The binder covers a surface of the TonB C-terminal domain-containing protein from Hymenobacter, where a sheet of strands meets neighbouring helical segments and loops. Tyrosines, threonines and small hydrophobic side chains lie here among positively charged arginines and lysines.

Target sequence: MKYFSLLLLLLPGLPARAQRLVLPSGEYMDTTSARQPPCPTYGVRYYSVQGKYPRSSSTLATEAQAFLRQQKQAYAGSGYVTFRFVIDCAGHRQPRVQVLQTDAQYHDYHFNSALVEALYAYFQTLTEWRVGRLQDKAVNYIAYLTFKIKDGNVVAVVP

Starting minibinder, 81 residues: DVLEEFKEFLKMPKNPDDAAVQKKFRNMSDEELEKIAKELKKYNLDDKKEHKKAVKALMKKFGLSKAEATFLTYIYRDASQ

Here is the predicted structure of the unmutated complex.
Amino acid sequence: MKYFSLLLLLLPGLPARAQRLVLPSGEYMDTTSARQPPCPTYGVRYYSVQGKYPRSSSTLATEAQAFLRQQKQAYAGSGYVTFRFVIDCAGHRQPRVQVLQTDAQYHDYHFNSALVEALYAYFQTLTEWRVGRLQDKAVNYIAYLTFKIKDGNVVAVVP
Amino acid sequence: DVLEEFKEFLKMPKNPDDAAVQKKFRNMSDEELEKIAKELKKYNLDDKKEHKKAVKALMKKFGLSKAEATFLTYIYRDASQ
């Protein structure tokens, strides 16, 4: 028998929808690495595991705007602030958080840092992230929270 | 309003994981997005079987790839929560 089975050369691999958790280039609110956990080193997109935060988008928007109002500062600018982060297989948000900012026309833009820091402070109060499961196995997932800003006010949150 | 949230979710800024798909739908007319939302409204997207049917319907009716249709069904489901 001279034919070698290529199946024997297959390494244990990532699930079909998984991706390796690499650090994308860009701006970060926090670059601290999580050193633990016993989780796999890959993740899926939040929507593959229904990883949306368990609070409605409209409630998040109302809460975020109320949080900004409590800062007793006037904010300006219109556009989008997005946090990109990982929720680990235990449902804990990893400390590394990327921030992406655009104007209302989706061009690169930077809001005043006080607004972004206030949104980040609100974001950090969110601790009810779901455990993501793929085929009944807990996995890491990549999640996003986008704040739509109009004249310095939160008018929507996505997702 | 699910339709308005669906359109808003699709017009969010690029992210490093879905940039190509986001660009396509961010540039799509509101009229075409509304036709897609009308189709998706017909399905219970929390049901695995119905979700699969919705993906196939989008591929057939709007000429979308499986990846594109799957993305839209997830976004619409999120907008409905």

Every effect described here rests on a computed assessment of a predicted structure, and nothing is measured. Each candidate modifies the running best, initially the starting design. Residues belong to the binder unless marked as the target's.

## Candidate 1: D18I

Basically, D18I pushes predicted binding downward. Asp18, in a loop, forms a salt bridge with target Arg45, and both hydrogen-bonds to and rests against target Tyr47. Isoleucine can supply neither polar interaction, a likely cause, although this candidate has no reliable pose to inspect.

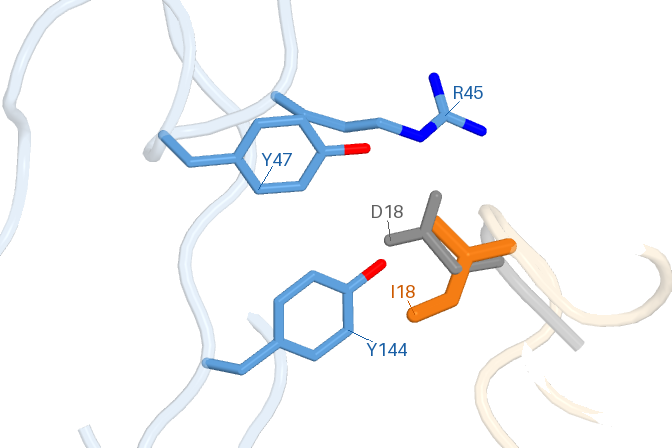
D18I near target Arg45, Tyr47 and Tyr144, with the old side chain gray, the new one orange and target residues blue. The close-ups each come from a single predicted structure, whose polar contacts are dashed; the text counts only contacts that most of the models share.

## Candidate 2: D18Y

On this prediction, D18Y would make binding weaker. Tyrosine can hydrogen-bond, but it is bulky and lacks the charge that pairs Asp18 with target Arg45. The pose is again uncertain, so this explanation is an inference.

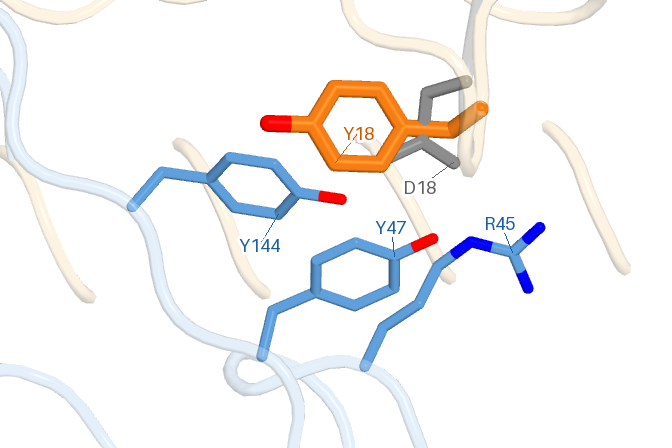
D18Y beside target Arg45, Tyr47 and Tyr144.

## Candidate 3: E5L and D18Q

Against the target, E5L with D18Q makes for a worse predicted binder. Glu5, in helix 1, has no stable contact to lose, while glutamine leaves position 18 polar but uncharged. The missing charge is a plausible cause, but the new contacts are uncertain and the two effects cannot be separated.

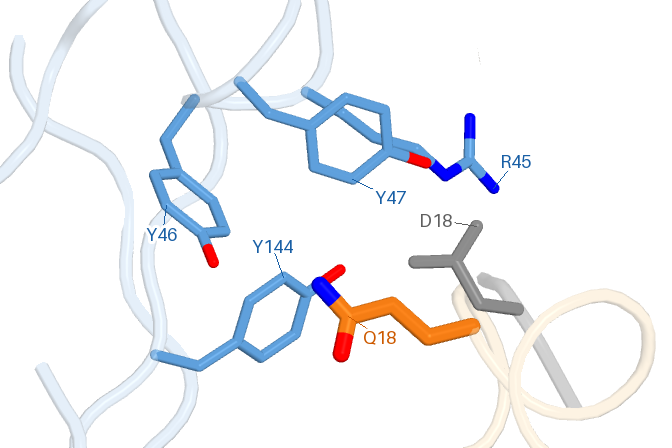
D18Q with target Arg45, Tyr46, Tyr47 and Tyr144.

## Candidate 4: K14I

With K14I, modelled binding improves. In the loop, Lys14 grazes target Leu100, whereas Ile14 lightly meets target Thr82, Tyr144 and Thr146. The Pro13 backbone gains hydrogen bonds to target Thr82 and Thr146, and Glu5 gains one to target Ser57. Asp17 loses its hydrogen bond to target Gln19 and its packing against target Arg45.

Beta-branched isoleucine favours an extended backbone, which may help seat the loop along the target's strands. K14I is carried forward.

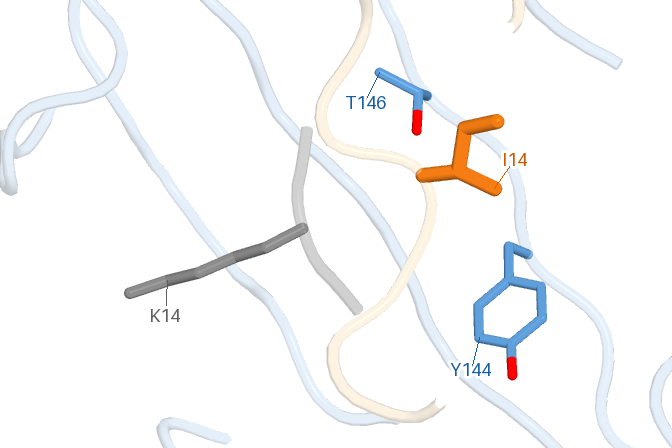
K14I near target Tyr144 and Thr146, with the old binder overlaid on the new pose.

## Candidate 5: F9D and D78E

Here's what F9D and D78E do to this binder: they lower predicted affinity. Phe9, in helix 1, lies against target Val158 and Pro159, which aspartate hardly reaches. In helix 5, Glu78 turns slight contacts into packing with target Tyr46, Tyr47 and Gln50 and a hydrogen bond to the backbone of target Lys52. Elsewhere, Glu8 loses its salt bridge to target Lys148. Placing a charge at a hydrophobic patch may outweigh the gains.

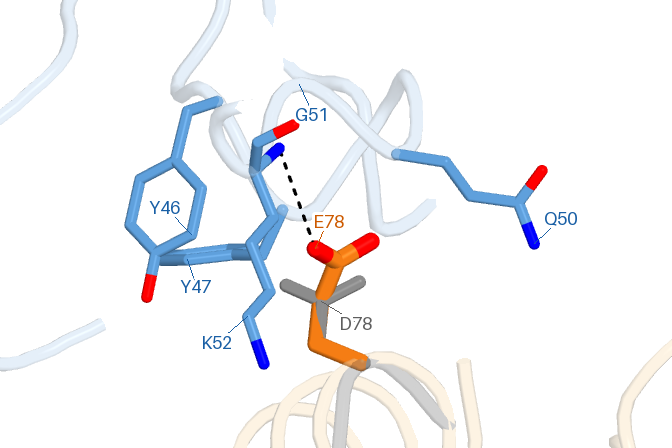
D78E near target Tyr46, Tyr47, Gln50 and Lys52, with the old binder overlaid on the new pose.

## Candidate 6: N15L and D46N

Under the N15L and D46N variant, interaction with the target is expected to be favoured. Both positions lie in loops. Leu15 keeps asparagine's contact with target Tyr144 and adds target Thr82, while Asn46 hydrogen-bonds to target Gln50, which aspartate only brushes. Pro13 loses its recently gained backbone hydrogen bonds. Extra nonpolar packing, the new hydrogen bond or both could explain the gain, and both replacements join the running best.

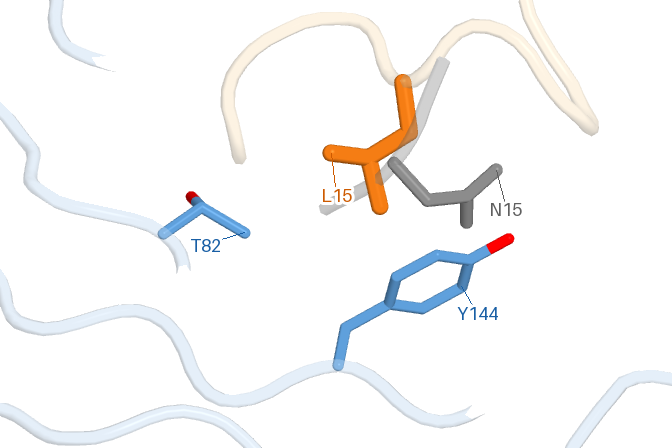
N15L beside target Thr82 and Tyr144.

## Candidate 7: D17G and D78T

Basically, D17G with D78T pushes predicted binding sharply downward. Loop residue Asp17 forms a salt bridge with target Arg84 and a hydrogen bond with target Tyr144, while glycine retains only a faint contact with target Arg45. Position 78 touches target Lys52 before and after, so suspicion falls mainly on the loss of Asp17.

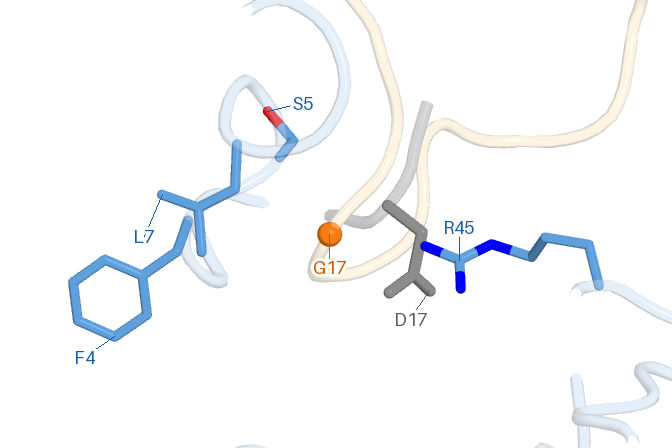
D17G near target Phe4, Ser5, Leu7 and Arg45, with the old binder overlaid on the new pose.

## Candidate 8: P16T

On this prediction, P16T would make binding much weaker. Proline skims target Arg84 and Leu100, and threonine skims target Arg84 and Gln98, which hardly explains so large an effect. Proline's ring may instead hold the loop in shape, consistent with Leu15 now losing its packing against target Thr82.

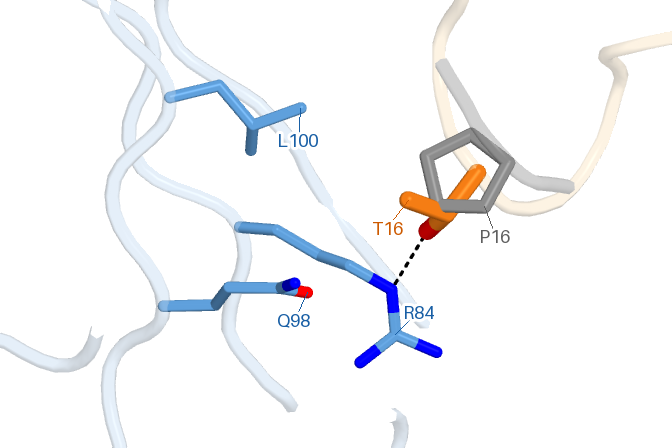
P16T among target Arg84, Gln98 and Leu100.

## Candidate 9: D18Q and Q81N

Against the target, D18Q with Q81N makes for a far worse predicted binder. Terminal Gln81 only grazes target Gln50, whereas Asp18 has its salt bridge to target Arg45 at stake. No dependable pose emerges, but removing that charge is again the likelier cause.

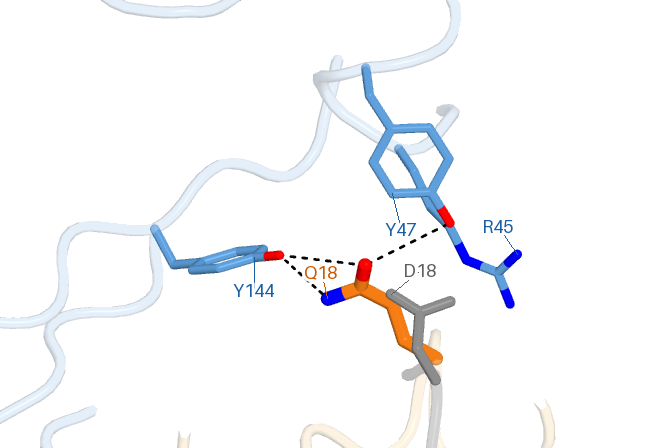
D18Q beside target Arg45, Tyr47 and Tyr144.

## Candidate 10: R26K and R77L

With R26K and R77L, computed binding weakens greatly. Arg26, in helix 2, rests on target Tyr106, which lysine scarcely meets. Arg77, in helix 5, hydrogen-bonds to the backbone of target Tyr47 and leans on target Gln50, while leucine makes no lasting contact. Arginine's reach and flat, polar tip may matter at either site.

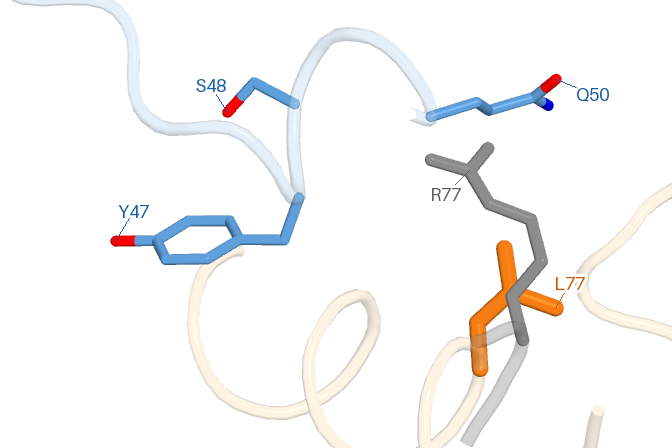
R77L near target Tyr47, Ser48 and Gln50.

## Candidate 11: E8D and R77K

Here's what E8D and R77K do: they lower modelled affinity. Shortening Glu8 in helix 1 removes its salt bridge to target Lys148 and most of its contact with target Ala156 and Val158. Lys77 still meets target Gln50 but lacks the hydrogen bond to target Tyr47. Both charges are preserved, suggesting that length and geometry matter.

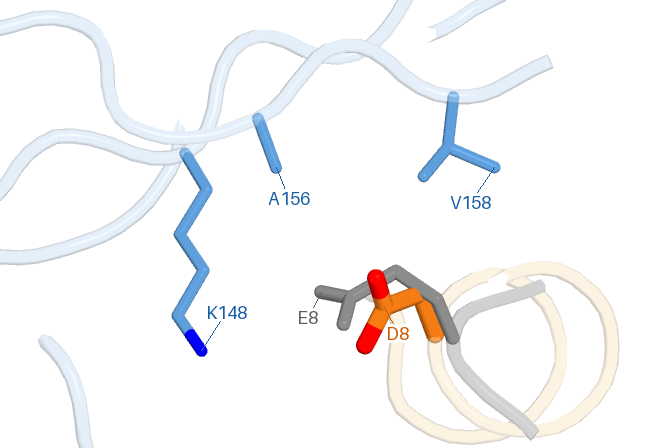
E8D with target Lys148, Ala156 and Val158.

## Candidate 12: F9Y and R26G

Under the F9Y and R26G variant, interaction is predicted to be strongly disfavoured. Tyr9 preserves the packing against target Val158 and Pro159, but Gly26 leaves target Tyr106, and Glu8, Pro13 and Leu15 also lose some packing. Glycine may loosen helix 2, though a cost from tyrosine's hydroxyl cannot be excluded.

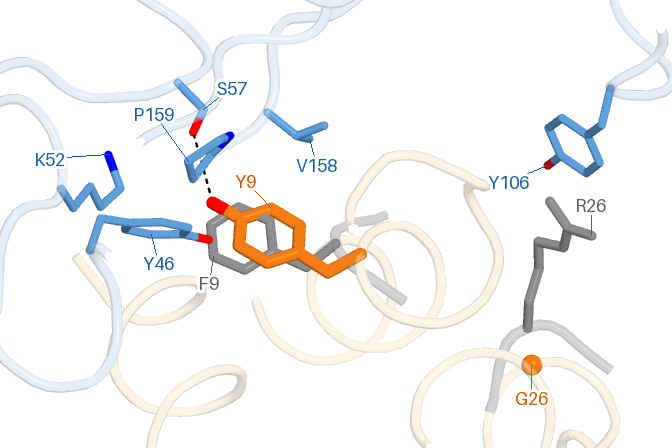
F9Y and R26G with target residues including Tyr106, Val158 and Pro159.

## Candidate 13: I75V and Q81E

Basically, I75V with Q81E pushes computed binding steeply downward. Ile75, in helix 5, sits against target Tyr47, a contact the smaller valine loses. Position 81 trades a slight touch on target Gln50 for packing with target Lys52, and Asn46 loses its hydrogen bond to target Gln50. Poorer coverage of the tyrosine may contribute, but neither replacement is tested alone.

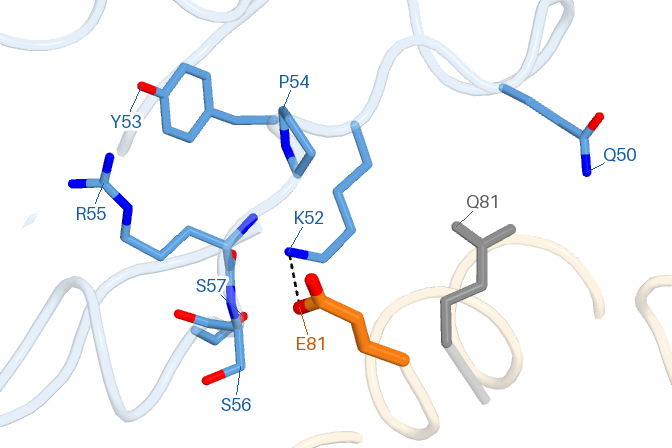
Q81E near the target stretch that includes Gln50, Lys52 and Ser57.

## Candidate 14: E5L

On this prediction, E5L would weaken binding. Leucine in helix 1 touches target Ser57 but cannot reproduce glutamate's hydrogen bond to it, and the bond from Asn46 to target Gln50 also disappears. A polar partner seems to suit the serine better.

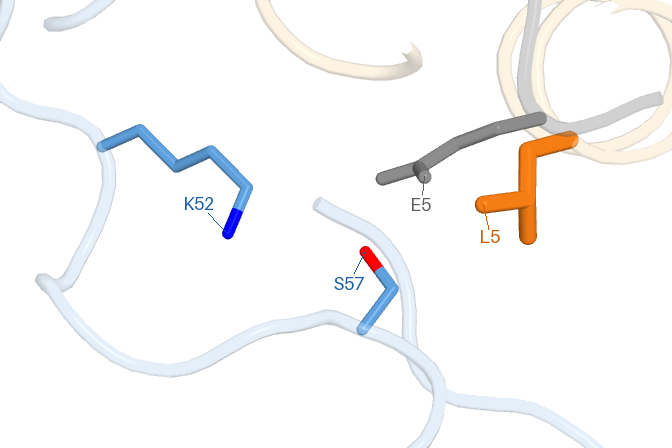
E5L beside target Lys52 and Ser57.

## Candidate 15: P13L and R77L

Against the target, P13L with R77L makes for a much worse modelled binder. Loop residue Pro13 lies against target Tyr80 and Tyr106, whereas leucine meets target Val158 in a shifted pose. Leu77 again loses arginine's contacts with target Tyr47 and Gln50. R77L now features in two large declines, which implicates it without isolating it.

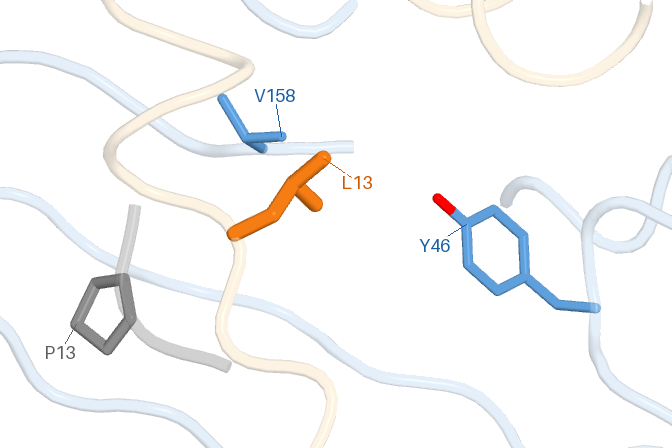
P13L near target Tyr46 and Val158, with the old binder overlaid on the new pose.

## Candidate 16: P13M

With P13M, predicted binding improves. Position 13 leaves target Tyr80 and Tyr106 for target Val158 and Pro159. Met12 gains packing with target Lys148 and Ala156, as does Phe9 with target Lys52. Flexible, nonpolar methionine may fill this patch well enough to offset losing the Glu8 salt bridge and the contact between Leu15 and target Thr82. P13M is carried forward.

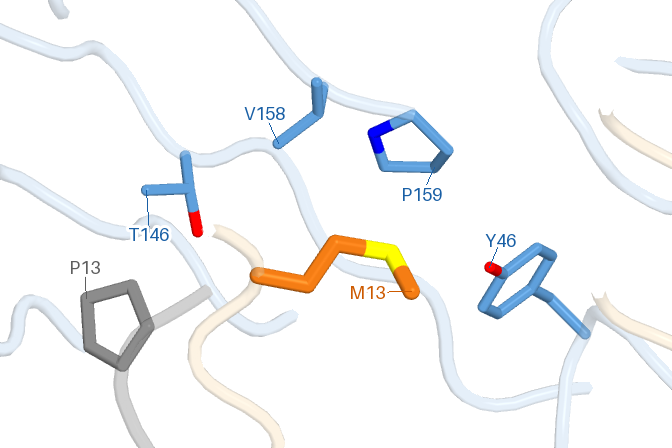
P13M near target Tyr46, Thr146, Val158 and Pro159, with the old binder overlaid on the new pose.

## Candidate 17: D18I

Here's what D18I does to this running best: it greatly lowers predicted affinity. Isoleucine only brushes target Arg45 and Tyr47, without aspartate's salt bridge or hydrogen bond. Neighbouring Asp17 also loses its backbone hydrogen bond to target Arg45 and its packing with target Tyr144, suggesting that Asp18 helps anchor this part of the loop.

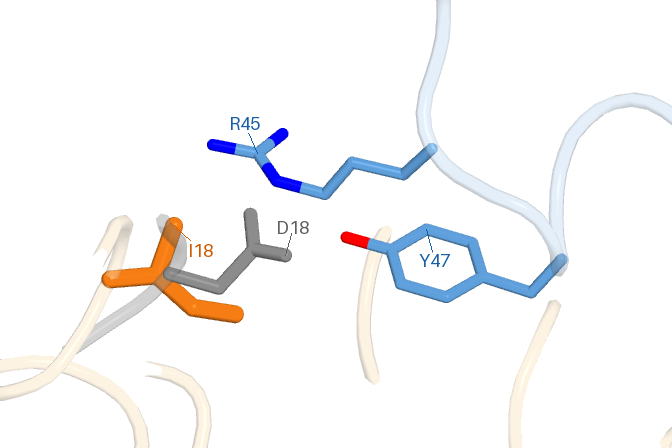
D18I beside target Arg45 and Tyr47.

## The resulting design

The best design overall is candidate 16, carrying P13M, K14I, N15L and D46N. It is predicted to bind far better than the start, with a confidently modelled interface.

Final sequence: DVLEEFKEFLKMMILPDDAAVQKKFRNMSDEELEKIAKELKKYNLNDKKEHKKAVKALMKKFGLSKAEATFLTYIYRDASQ

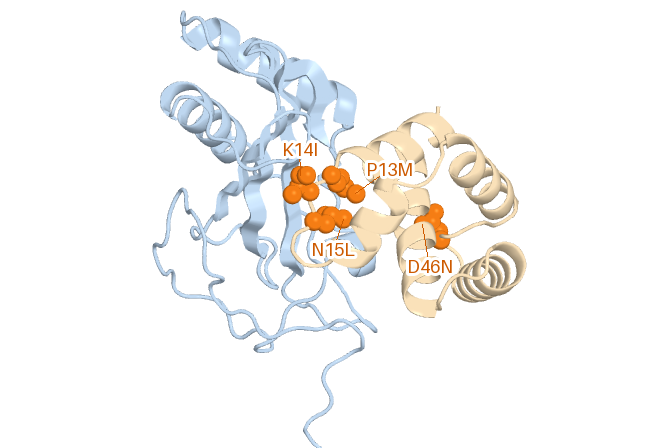
The whole final complex, with the target pale blue, the binder pale orange and side chains that differ from the start as orange spheres.

## What this target wants

The predictions favour a binder loop that is hydrophobic at one end and acidic at the other. Met13, Ile14 and Leu15 cover the target surface around Val158, Thr82 and Tyr144, and Pro16 probably sets the loop's shape. Asp17 and Asp18 then pair with target Arg84 and Arg45, respectively.

Around this loop, the favoured design places nonpolar Phe9 and Met12 against target Val158, and aromatic Phe71 and Tyr74 against target Tyr47. Arg26 reaches target Tyr106, Asn46 hydrogen-bonds to target Gln50, and Arg77 bonds to the backbone of target Tyr47. These preferences, like those at positions 15 and 17, rest on contacts or paired replacements and are less certain.

The predictions argue most directly against removing the charge of Asp18, exchanging Pro16 for threonine, or making Glu5 hydrophobic. Paired replacements also caution against an acid at position 9 and against shortening side chains that reach the target, even when their charge or hydrophobic character is preserved.